# Reshaping a minibinder against a dynein light chain

A phenylalanine on an exposed strand marked the binding site of this dynein light chain from Cyclophyllidea, offering both a backbone for strand pairing and a ring for nonpolar contact. The binder was a miniprotein of 83 residues. All structures and binding effects here were predicted by a model, and experiments might show something different.

Target sequence: MPHAKAYVKQADMLDQMQQEAVNHAYEALHCNTQYMDIAKHLRTHFDHCYGPSWSCVVGKDFGTSITGITALAFAMSAGRYRKSEAKAVIKETDMLEELQQQAANCAYEALQHHQQYMDIARYVRKRFDDLYGPSWSCVVGADFGASFAYEKKHLISFQMKGKTFLLFRGA

Starting binder: MSYAGLTPDERQAVFRERLKTMTMEEFLADRKAQFEERAAARKARGTTLVKKKSISGSRNPDGSEFSAETDETLTDDELEARM

Co-folded model of the target and the binder:
Amino acid sequence: MPHAKAYVKQADMLDQMQQEAVNHAYEALHCNTQYMDIAKHLRTHFDHCYGPSWSCVVGKDFGTSITGITALAFAMSAGRYRKSEAKAVIKETDMLEELQQQAANCAYEALQHHQQYMDIARYVRKRFDDLYGPSWSCVVGADFGASFAYEKKHLISFQMKGKTFLLFRGA
Amino acid sequence: MSYAGLTPDERQAVFRERLKTMTMEEFLADRKAQFEERAAARKARGTTLVKKKSISGSRNPDGSEFSAETDETLTDDELEARM
């Protein structure tokens, strides 16, 4: 997009790799229309060049708590979104039912104590690390796409109170 | 496990400090070591990775319930300055 700009929110990588990531993000923005596809493009590139397993998040409105793996987060123009109240709605999961319920409970608790996406994501991630062992990752937001490898049966994406939660046990 | 016993936040803090002085070779070795550590833990749990997953966290393009209010409007020059 000619007037769209991307900036790095998080990059746990060497400085020279960070510049490479920014350059590829600009290329991906011109070739893809959905954040999910841009994230996939970046992840695929970095997995190929630097080995598995990278996690990549791209979007306008999100916060992350990703353990030990470099996340690339790019923001477009900032905007404020009007929230809608809704009960938890599962969008995708391969978790067993008990784990799904725990994810929803943790998200509800996080929302009662925190307002910022990153704080909400950190709360949920820490809770799952404590309950089930490391290495959980959580993304919370209204507008993002992500690409990653995860441990089978340890993924859930759901909406609650106008926010999308993505919780997974990463590679 | 060089990071054994650390909380995920502590592990991240140690890693970020080390990044300040790592060479590329050290960085790749550290990534490999962490990946192998996690692979061993997965093997102990009897689980495997799903190779690829991509997920949208955005509202439907239809957007029927979604509305946006902009707190800040930036000119093209201001947006570029933030890059």

The binder's first strand ran alongside target Phe148, pairing with the backbone from Phe144 to Lys152. Its first two helices covered a second target patch around Asp12, Met13, Leu14 and Trp54. Each round made two replacements in the reference, the best design so far, beginning with the starting binder.

## Round 1: positions 50 and 59

The binder received arginine in place of Val50 and alanine in place of Arg59. Strand residue Val50 had paired with target Tyr150 and touched Lys152, while loop residue Arg59 had grazed target Ala142.

The modelled interface deteriorated, and the reference stood. Arg50 hydrogen-bonded to target Ser53, and Ala59 to the Ala142 backbone. Pairing with target Tyr150 and Lys152 slipped one residue along the binder, though this did not clearly explain the loss.

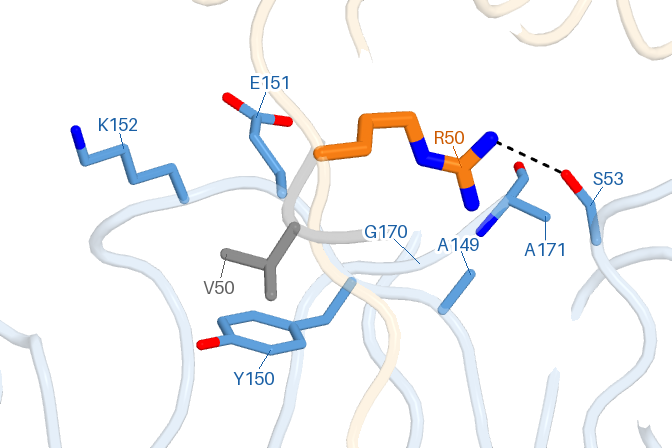
Arginine (orange) in place of Val50 (gray), with target residues including Ser53, Tyr150 and Ala171 (blue). These views use one predicted model apiece and draw its polar contacts as dashes; some don't hold up in repeat predictions, and the text doesn't count them.

## Round 2: positions 19 and 45

Histidine went in place of Leu19, and glutamate in place of Arg45. On the first helix, Leu19 had rested against target Asp12 and Met13; on the second, Arg45 had formed a salt bridge with target Glu151.

The pair was computed to be unfavorable and was dropped. The binder shifted, His19 only skimmed target Leu14, and Glu45 bridged to target Arg169 while facing the like charge of Glu151. Lost nonpolar contact at position 19 may have contributed.

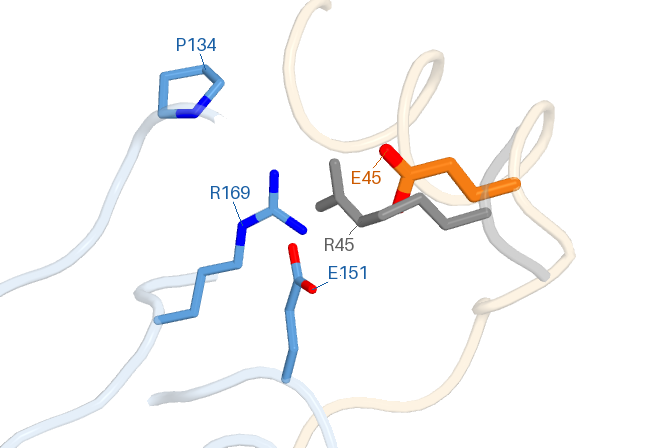
Glutamate in place of Arg45, with target Glu151 and Arg169.

## Round 3: positions 50 and 56

The strand took isoleucine in place of Val50 and tryptophan in place of Ser56. Val50 had touched target Tyr150 and Lys152, and Ser56 target Met36.

The modelled interface deteriorated, so neither was kept. Ile50 preserved the valine's contacts, and Trp56 spread across target Gln34, Tyr35 and Met36. These broader contacts left the decline unexplained.

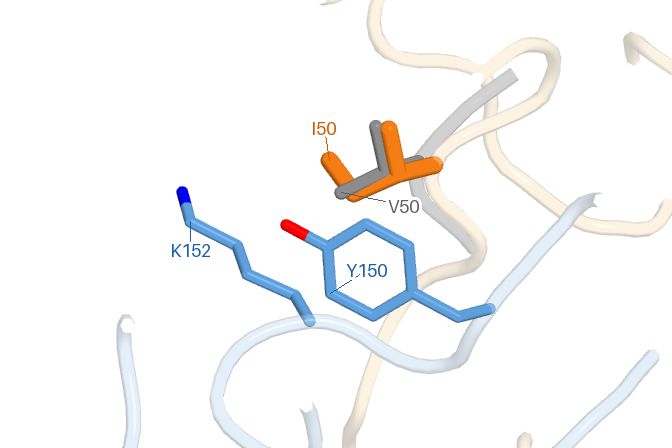
Isoleucine in place of Val50, with target Tyr150 and Lys152.

## Round 4: positions 15 and 22

Arginine was tried in place of Phe15, with leucine in place of Met22. Phe15, on the first helix, had leaned on target Asp12, and loop residue Met22 had brushed target Leu14.

The computed result was essentially unchanged, and the reference stayed. Arg15 hydrogen-bonded to the backbone of target Gly68, perhaps offsetting the lost ring contact, while Leu22 remained peripheral.

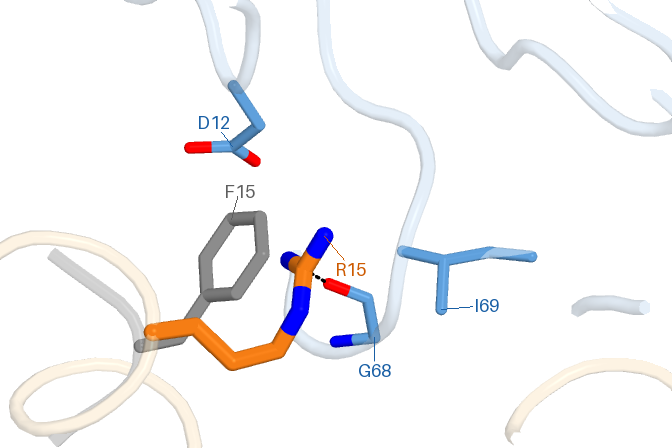
Arginine in place of Phe15, with target Asp12, Gly68 and Ile69.

## Round 5: positions 19 and 53

This round put valine in place of Leu19 and isoleucine in place of Lys53. Leu19 had touched target Asp12 and Met13. Strand residue Lys53 had lain across target Phe148, Tyr150 and Leu155, forming a salt bridge with Glu92.

The modelled interface improved, making this the reference. Val19 met target Met13 and Leu14. Ile53 lost the salt bridge but kept the nonpolar contacts and gained a backbone hydrogen bond to target Ser147. Both side chains plausibly suited their hydrophobic neighbors, but neither could be credited alone.

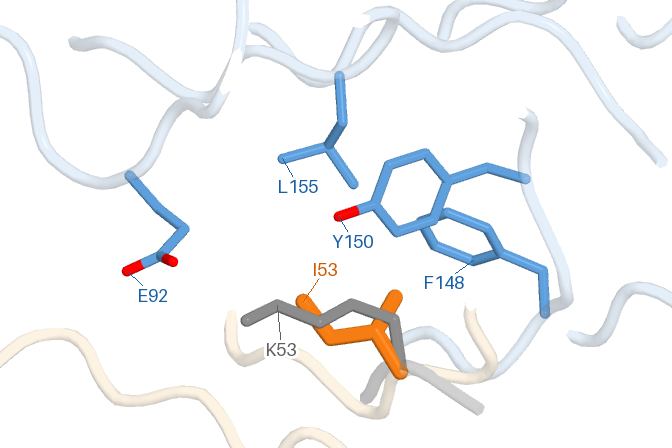
Isoleucine in place of Lys53, with target Glu92, Phe148, Tyr150 and Leu155.

## Round 6: positions 53 and 68

The replacements were tyrosine in place of Ile53 and leucine in place of Ala68. Ile53 had covered target Phe148, Tyr150 and Leu155, and loop residue Ala68 had touched target Glu92.

Together they were computed to be unfavorable and were set aside. Tyr53 kept the same partners, whereas Leu68 made no lasting target contact. Extra bulk at either position may have fitted poorly.

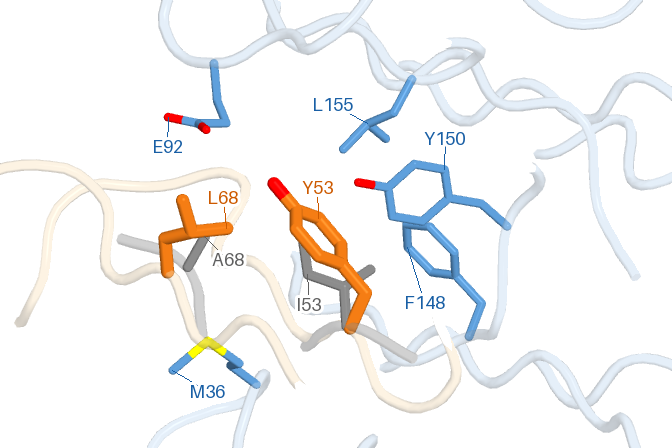
Tyrosine in place of Ile53 and leucine in place of Ala68, with target Glu92, Phe148 and Tyr150.

## Round 7: positions 55 and 57

Phenylalanine went in place of Ile55, and methionine in place of Gly57. Ile55 had nestled among target Glu92, Ala146, Phe148 and Leu166. Just beyond the strand, Gly57 had hydrogen-bonded to target Phe144 and Thr164.

The modelled interface deteriorated, leaving the reference intact. Both retained their backbone pairing, but Phe55 exchanged the isoleucine's side-chain contacts for target Ser157, and Met57 touched Thr164 without the hydrogen bond. This stretch probably had little room for larger residues.

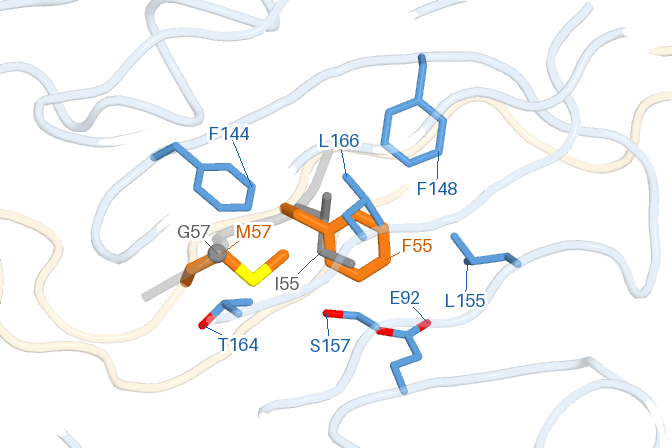
Phenylalanine in place of Ile55 and methionine in place of Gly57, with target Phe148, Ser157, Thr164 and Leu166.

## Round 8: positions 51 and 53

The strand received glutamine in place of Lys51 and lysine in place of Ile53. Lys51 had contacted target Tyr150 and Lys152, and Ile53 the target's Phe148 patch.

The modelled interface held about level, and neither replacement was adopted. Gln51 added a hydrogen bond to target Tyr150, and Lys53 recovered the Glu92 salt bridge. Lysine's long hydrocarbon stem apparently could cover the patch too.

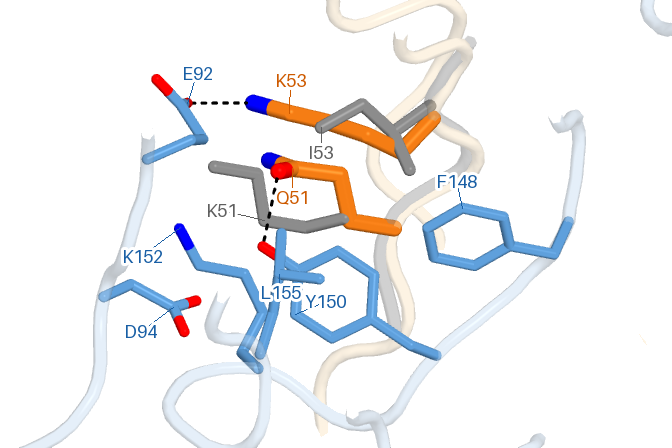
Lysine in place of Ile53 and glutamine in place of Lys51, with target Glu92, Phe148 and Tyr150.

## Round 9: positions 51 and 52

Glutamine in place of Lys51 was combined with methionine in place of Lys52. Lys51 had lain against target Tyr150 and Lys152. Lys52 had formed a salt bridge with target Asp47 while close to positively charged Arg43.

The combination was computed to be favorable and became the reference. Gln51 kept the old contacts, and Met52 lightly met target Arg43, Asp47, Phe148 and Ala149. Less repulsion near target Arg43 and Lys152 may have outweighed the lost salt bridge, although neither replacement was tested alone.

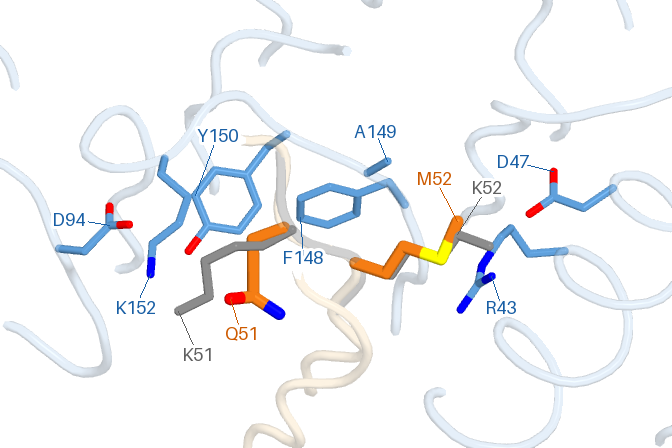
Glutamine in place of Lys51 and methionine in place of Lys52, with target Arg43, Asp47, Tyr150 and Lys152.

## Round 10: positions 8 and 49

Glutamate was introduced in place of Pro8, and phenylalanine in place of Leu49. Pro8, on the first helix, had touched target Asp129; strand residue Leu49 had paired with target Lys152.

The computed effect was roughly neutral, so the reference remained. Glu8 reached target Thr67 and Pro134, and Phe49 reproduced the leucine's contacts, suggesting some tolerance at both positions.

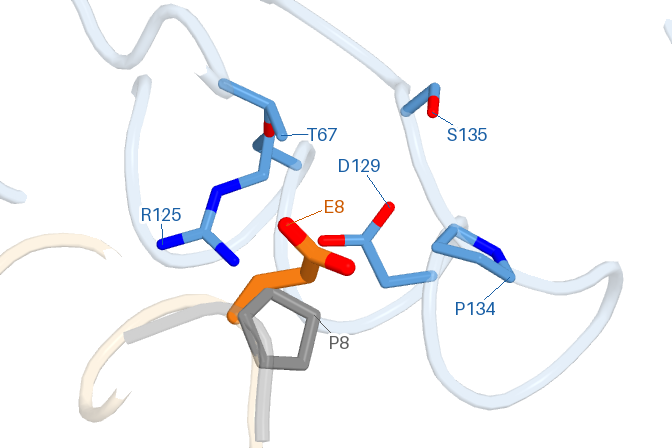
Glutamate in place of Pro8, with target Thr67, Asp129 and Pro134.

## Round 11: positions 23 and 53

Leucine went in place of both Thr23 and Ile53. Loop residue Thr23 had scarcely reached target Leu14, while Ile53 had covered the target's Phe148 patch and bonded to Ser147.

The modelled interface deteriorated, and both were discarded. Leu23 settled against Leu14, and Leu53 kept the patch but lost the Ser147 bond. Binder Asp9 also lost its salt bridges to target Arg125 and Lys126. These polar losses may have outweighed the gains.

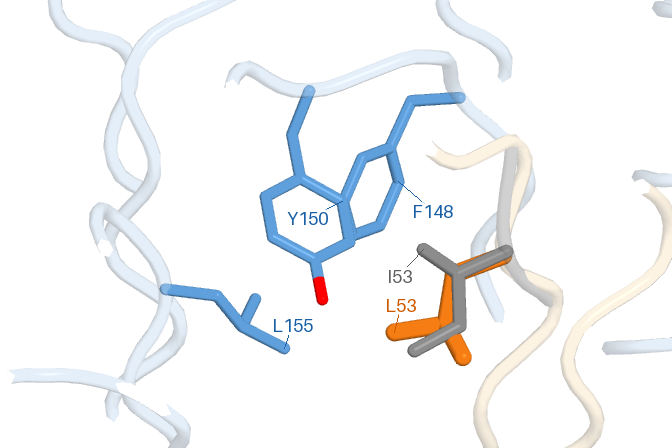
Leucine in place of Ile53, with target Phe148, Tyr150 and Leu155.

## Round 12: positions 45 and 53

The binder took asparagine in place of Arg45 and tyrosine in place of Ile53. Arg45 had bridged to target Glu151 beside Arg169, and Ile53 had occupied the target's Phe148 patch.

This variant was computed to be unfavorable and went no further. Tyr53 added a hydrogen bond to target Glu92, but Asn45 lost steady contact with the target. Asparagine's short reach or tyrosine's bulk could have been responsible.

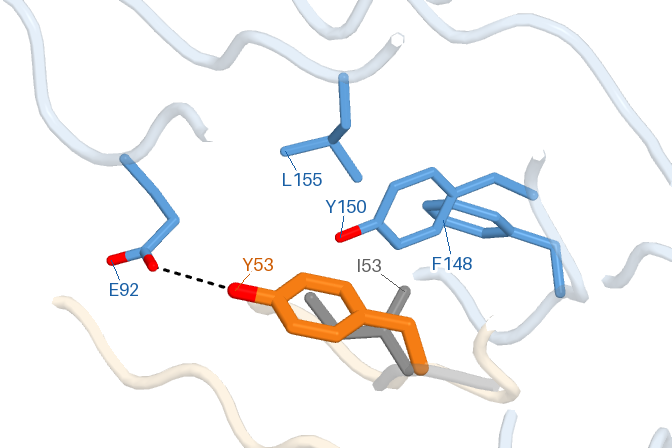
Tyrosine in place of Ile53, with target Glu92, Phe148 and Tyr150.

## Round 13: positions 19 and 53

Leucine returned in place of Val19, and lysine in place of Ile53. Val19 had touched target Met13, and Ile53 target Phe148, Tyr150 and Leu155.

Little changed in the computed outcome, and the reference was retained. Leu19 regained target Asp12, and Lys53 the Glu92 salt bridge. Undoing round 5 thus had no clear cost here, suggesting that its benefit depended on the surrounding sequence.

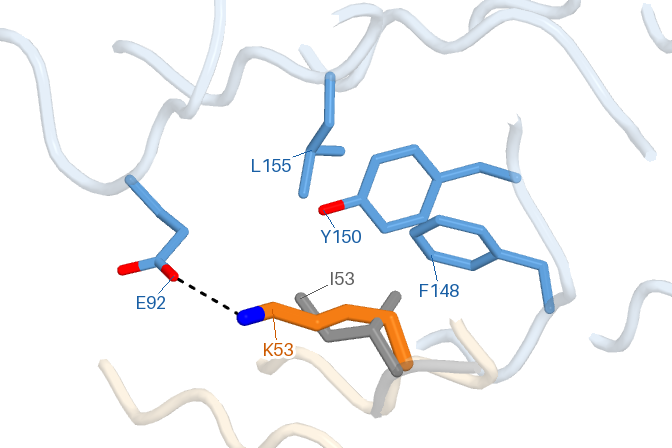
Lysine in place of Ile53, with target Glu92, Phe148 and Leu155.

## Round 14: positions 45 and 60

Glutamate in place of Arg45 was paired with phenylalanine in place of Asn60. Arg45 had bridged to target Glu151, and loop residue Asn60 had hydrogen-bonded to target Gln34.

The modelled interface was comparable, and neither replacement advanced. Phe60 only grazed target Asp143, while Glu45 bridged to target Arg169. With Glu151 and Arg169 both nearby, either charge probably met a mix of attraction and repulsion. This hinted that His19 had contributed to the decline in round 2.

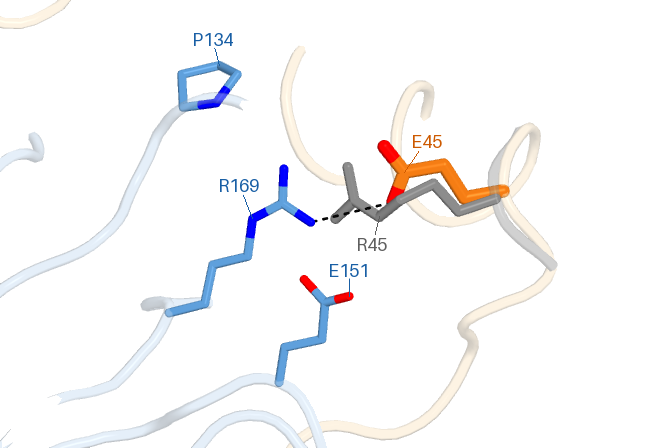
Glutamate in place of Arg45, with target Pro134, Glu151 and Arg169.

## Round 15: positions 56 and 61

Methionine went in place of Ser56, and threonine in place of Pro61. Ser56 had touched target Met36, and loop residue Pro61 target Thr33 and Gln34.

The pair was computed to be about neutral and was not kept. Met56 extended to target Tyr35, whereas Thr61 had no stable partner, so gain and loss may have cancelled.

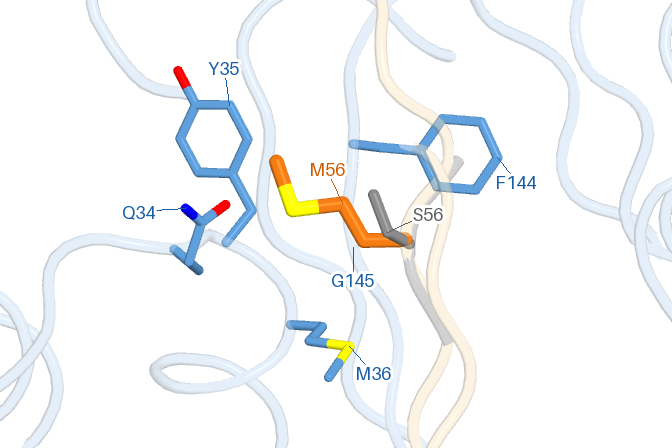
Methionine in place of Ser56, with target Gln34, Tyr35 and Met36.

## Round 16: positions 27 and 68

This round put aspartate in place of Phe27 and histidine in place of Ala68. From the second helix, Phe27 had reached target Met13, Leu14, Met17 and Trp54; Ala68 had touched target Glu92.

The modelled interface deteriorated, and the reference stood. His68 still met Glu92, but Asp27 retained only Leu14. Binder Arg31 moved its hydrogen bonds from the backbone of target Tyr50, Gly51 and Pro52 to that of Asp12 and Ile69. A short, charged side chain in a hydrophobic pocket seemed the likelier cause.

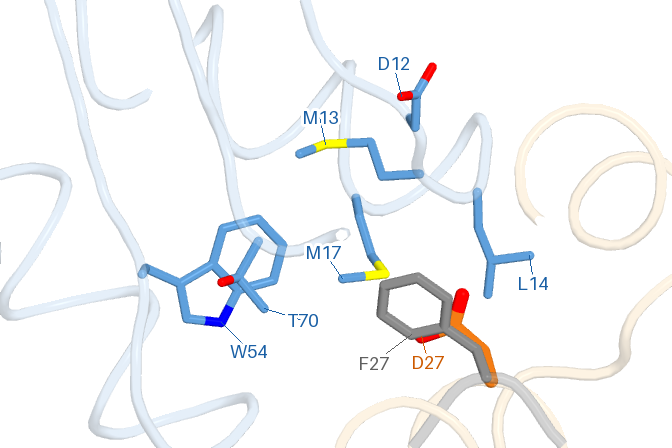
Aspartate in place of Phe27, with target Met13, Leu14, Met17 and Trp54.

## Round 17: positions 30 and 68

The replacements were glutamate in place of Asp30 and proline in place of Ala68. Asp30, on the second helix, had lacked a consistent target partner, while Ala68 had rested on target Glu92.

The modelled interface improved, and both entered the reference. Glu30 brushed target Ile69, Pro68 kept the Glu92 contact, and binder Gln12 and Phe27 gained contacts along the target loop from Thr67 to Ile69. Proline may have stiffened the binder's loop, and glutamate may have steadied the helix, but their effects were not separated.

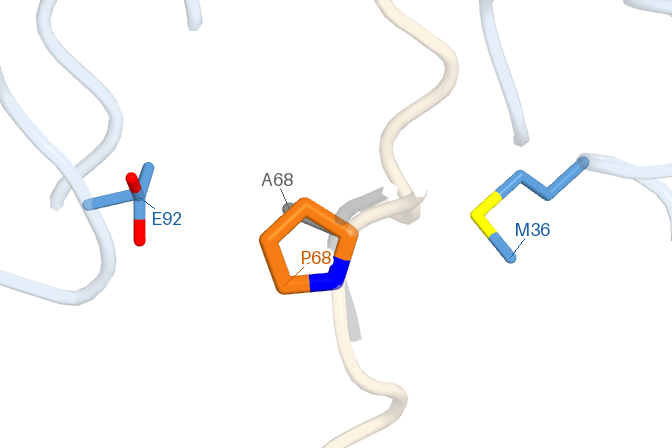
Proline in place of Ala68, with target Met36 and Glu92.

## Round 18: positions 9 and 53

Glutamine went in place of both Asp9 and Ile53. Asp9, on the first helix, had formed a salt bridge with target Arg125. Ile53 had contacted target Phe148 and Tyr150 and bonded to Ser147.

The change was computed to be unfavorable and was dropped. Gln9 touched target Lys126 without a salt bridge, Gln53 lost the Ser147 bond, and binder Ile55 parted from target Leu166. Weaker charge pairing or a less snug strand could have explained it.

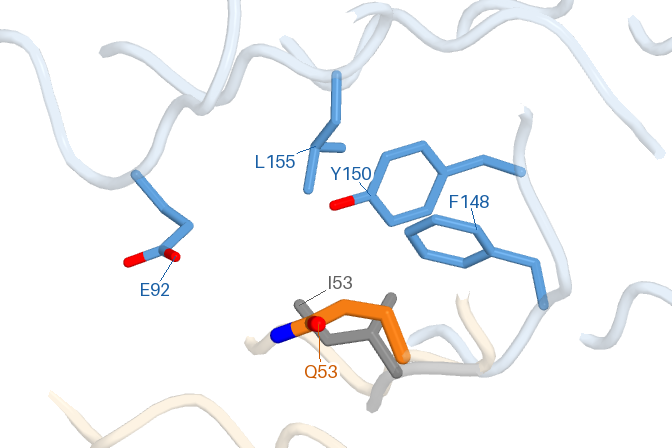
Glutamine in place of Ile53, with target Phe148, Tyr150 and Leu155.

## The resulting design

The best design came from round 17 and carried Val19, Glu30, Gln51, Met52, Ile53 and Pro68. Its interface was confidently predicted and was computed to be far more favorable than the starting one.

Final binder: MSYAGLTPDERQAVFRERVKTMTMEEFLAERKAQFEERAAARKARGTTLVQMISISGSRNPDGSEFSPETDETLTDDELEARM

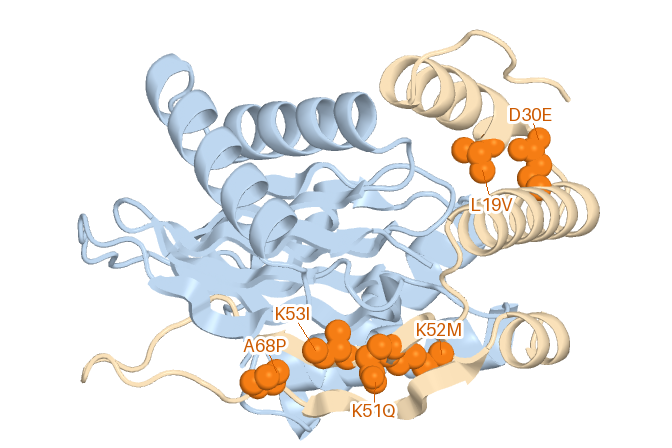
The whole final complex, with the target pale blue, the binder pale orange and side chains differing from the start as orange spheres.

## What the predictions favored

The predictions favored a binder whose residues 49 to 57 paired with the target backbone from Lys152 to Phe144. Binder Ile53 and Ile55 covered target Phe148, with small Gly57 beyond them. Lysine was comparable at 53, whereas variants carrying tyrosine, leucine or glutamine there fared worse, always alongside another replacement. Uncharged Gln51 and Met52 together were preferred to lysines near target Lys152 and Arg43.

On the binder's helices, the favored arrangement put aromatic Phe27 against target Met13, Leu14, Met17 and Trp54, an aliphatic residue at 19, and Arg31 within hydrogen-bonding reach of the target backbone. Binder Asp9 and Arg16 supplied salt bridges, position 45 appeared to tolerate either charge, and Glu30 with Pro68 helped from the rim.

The predictions argued against putting charge into the pocket at binder position 27, enlarging positions 55 and 57 together, or assuming that a bulkier side chain with more contacts would make a better interface.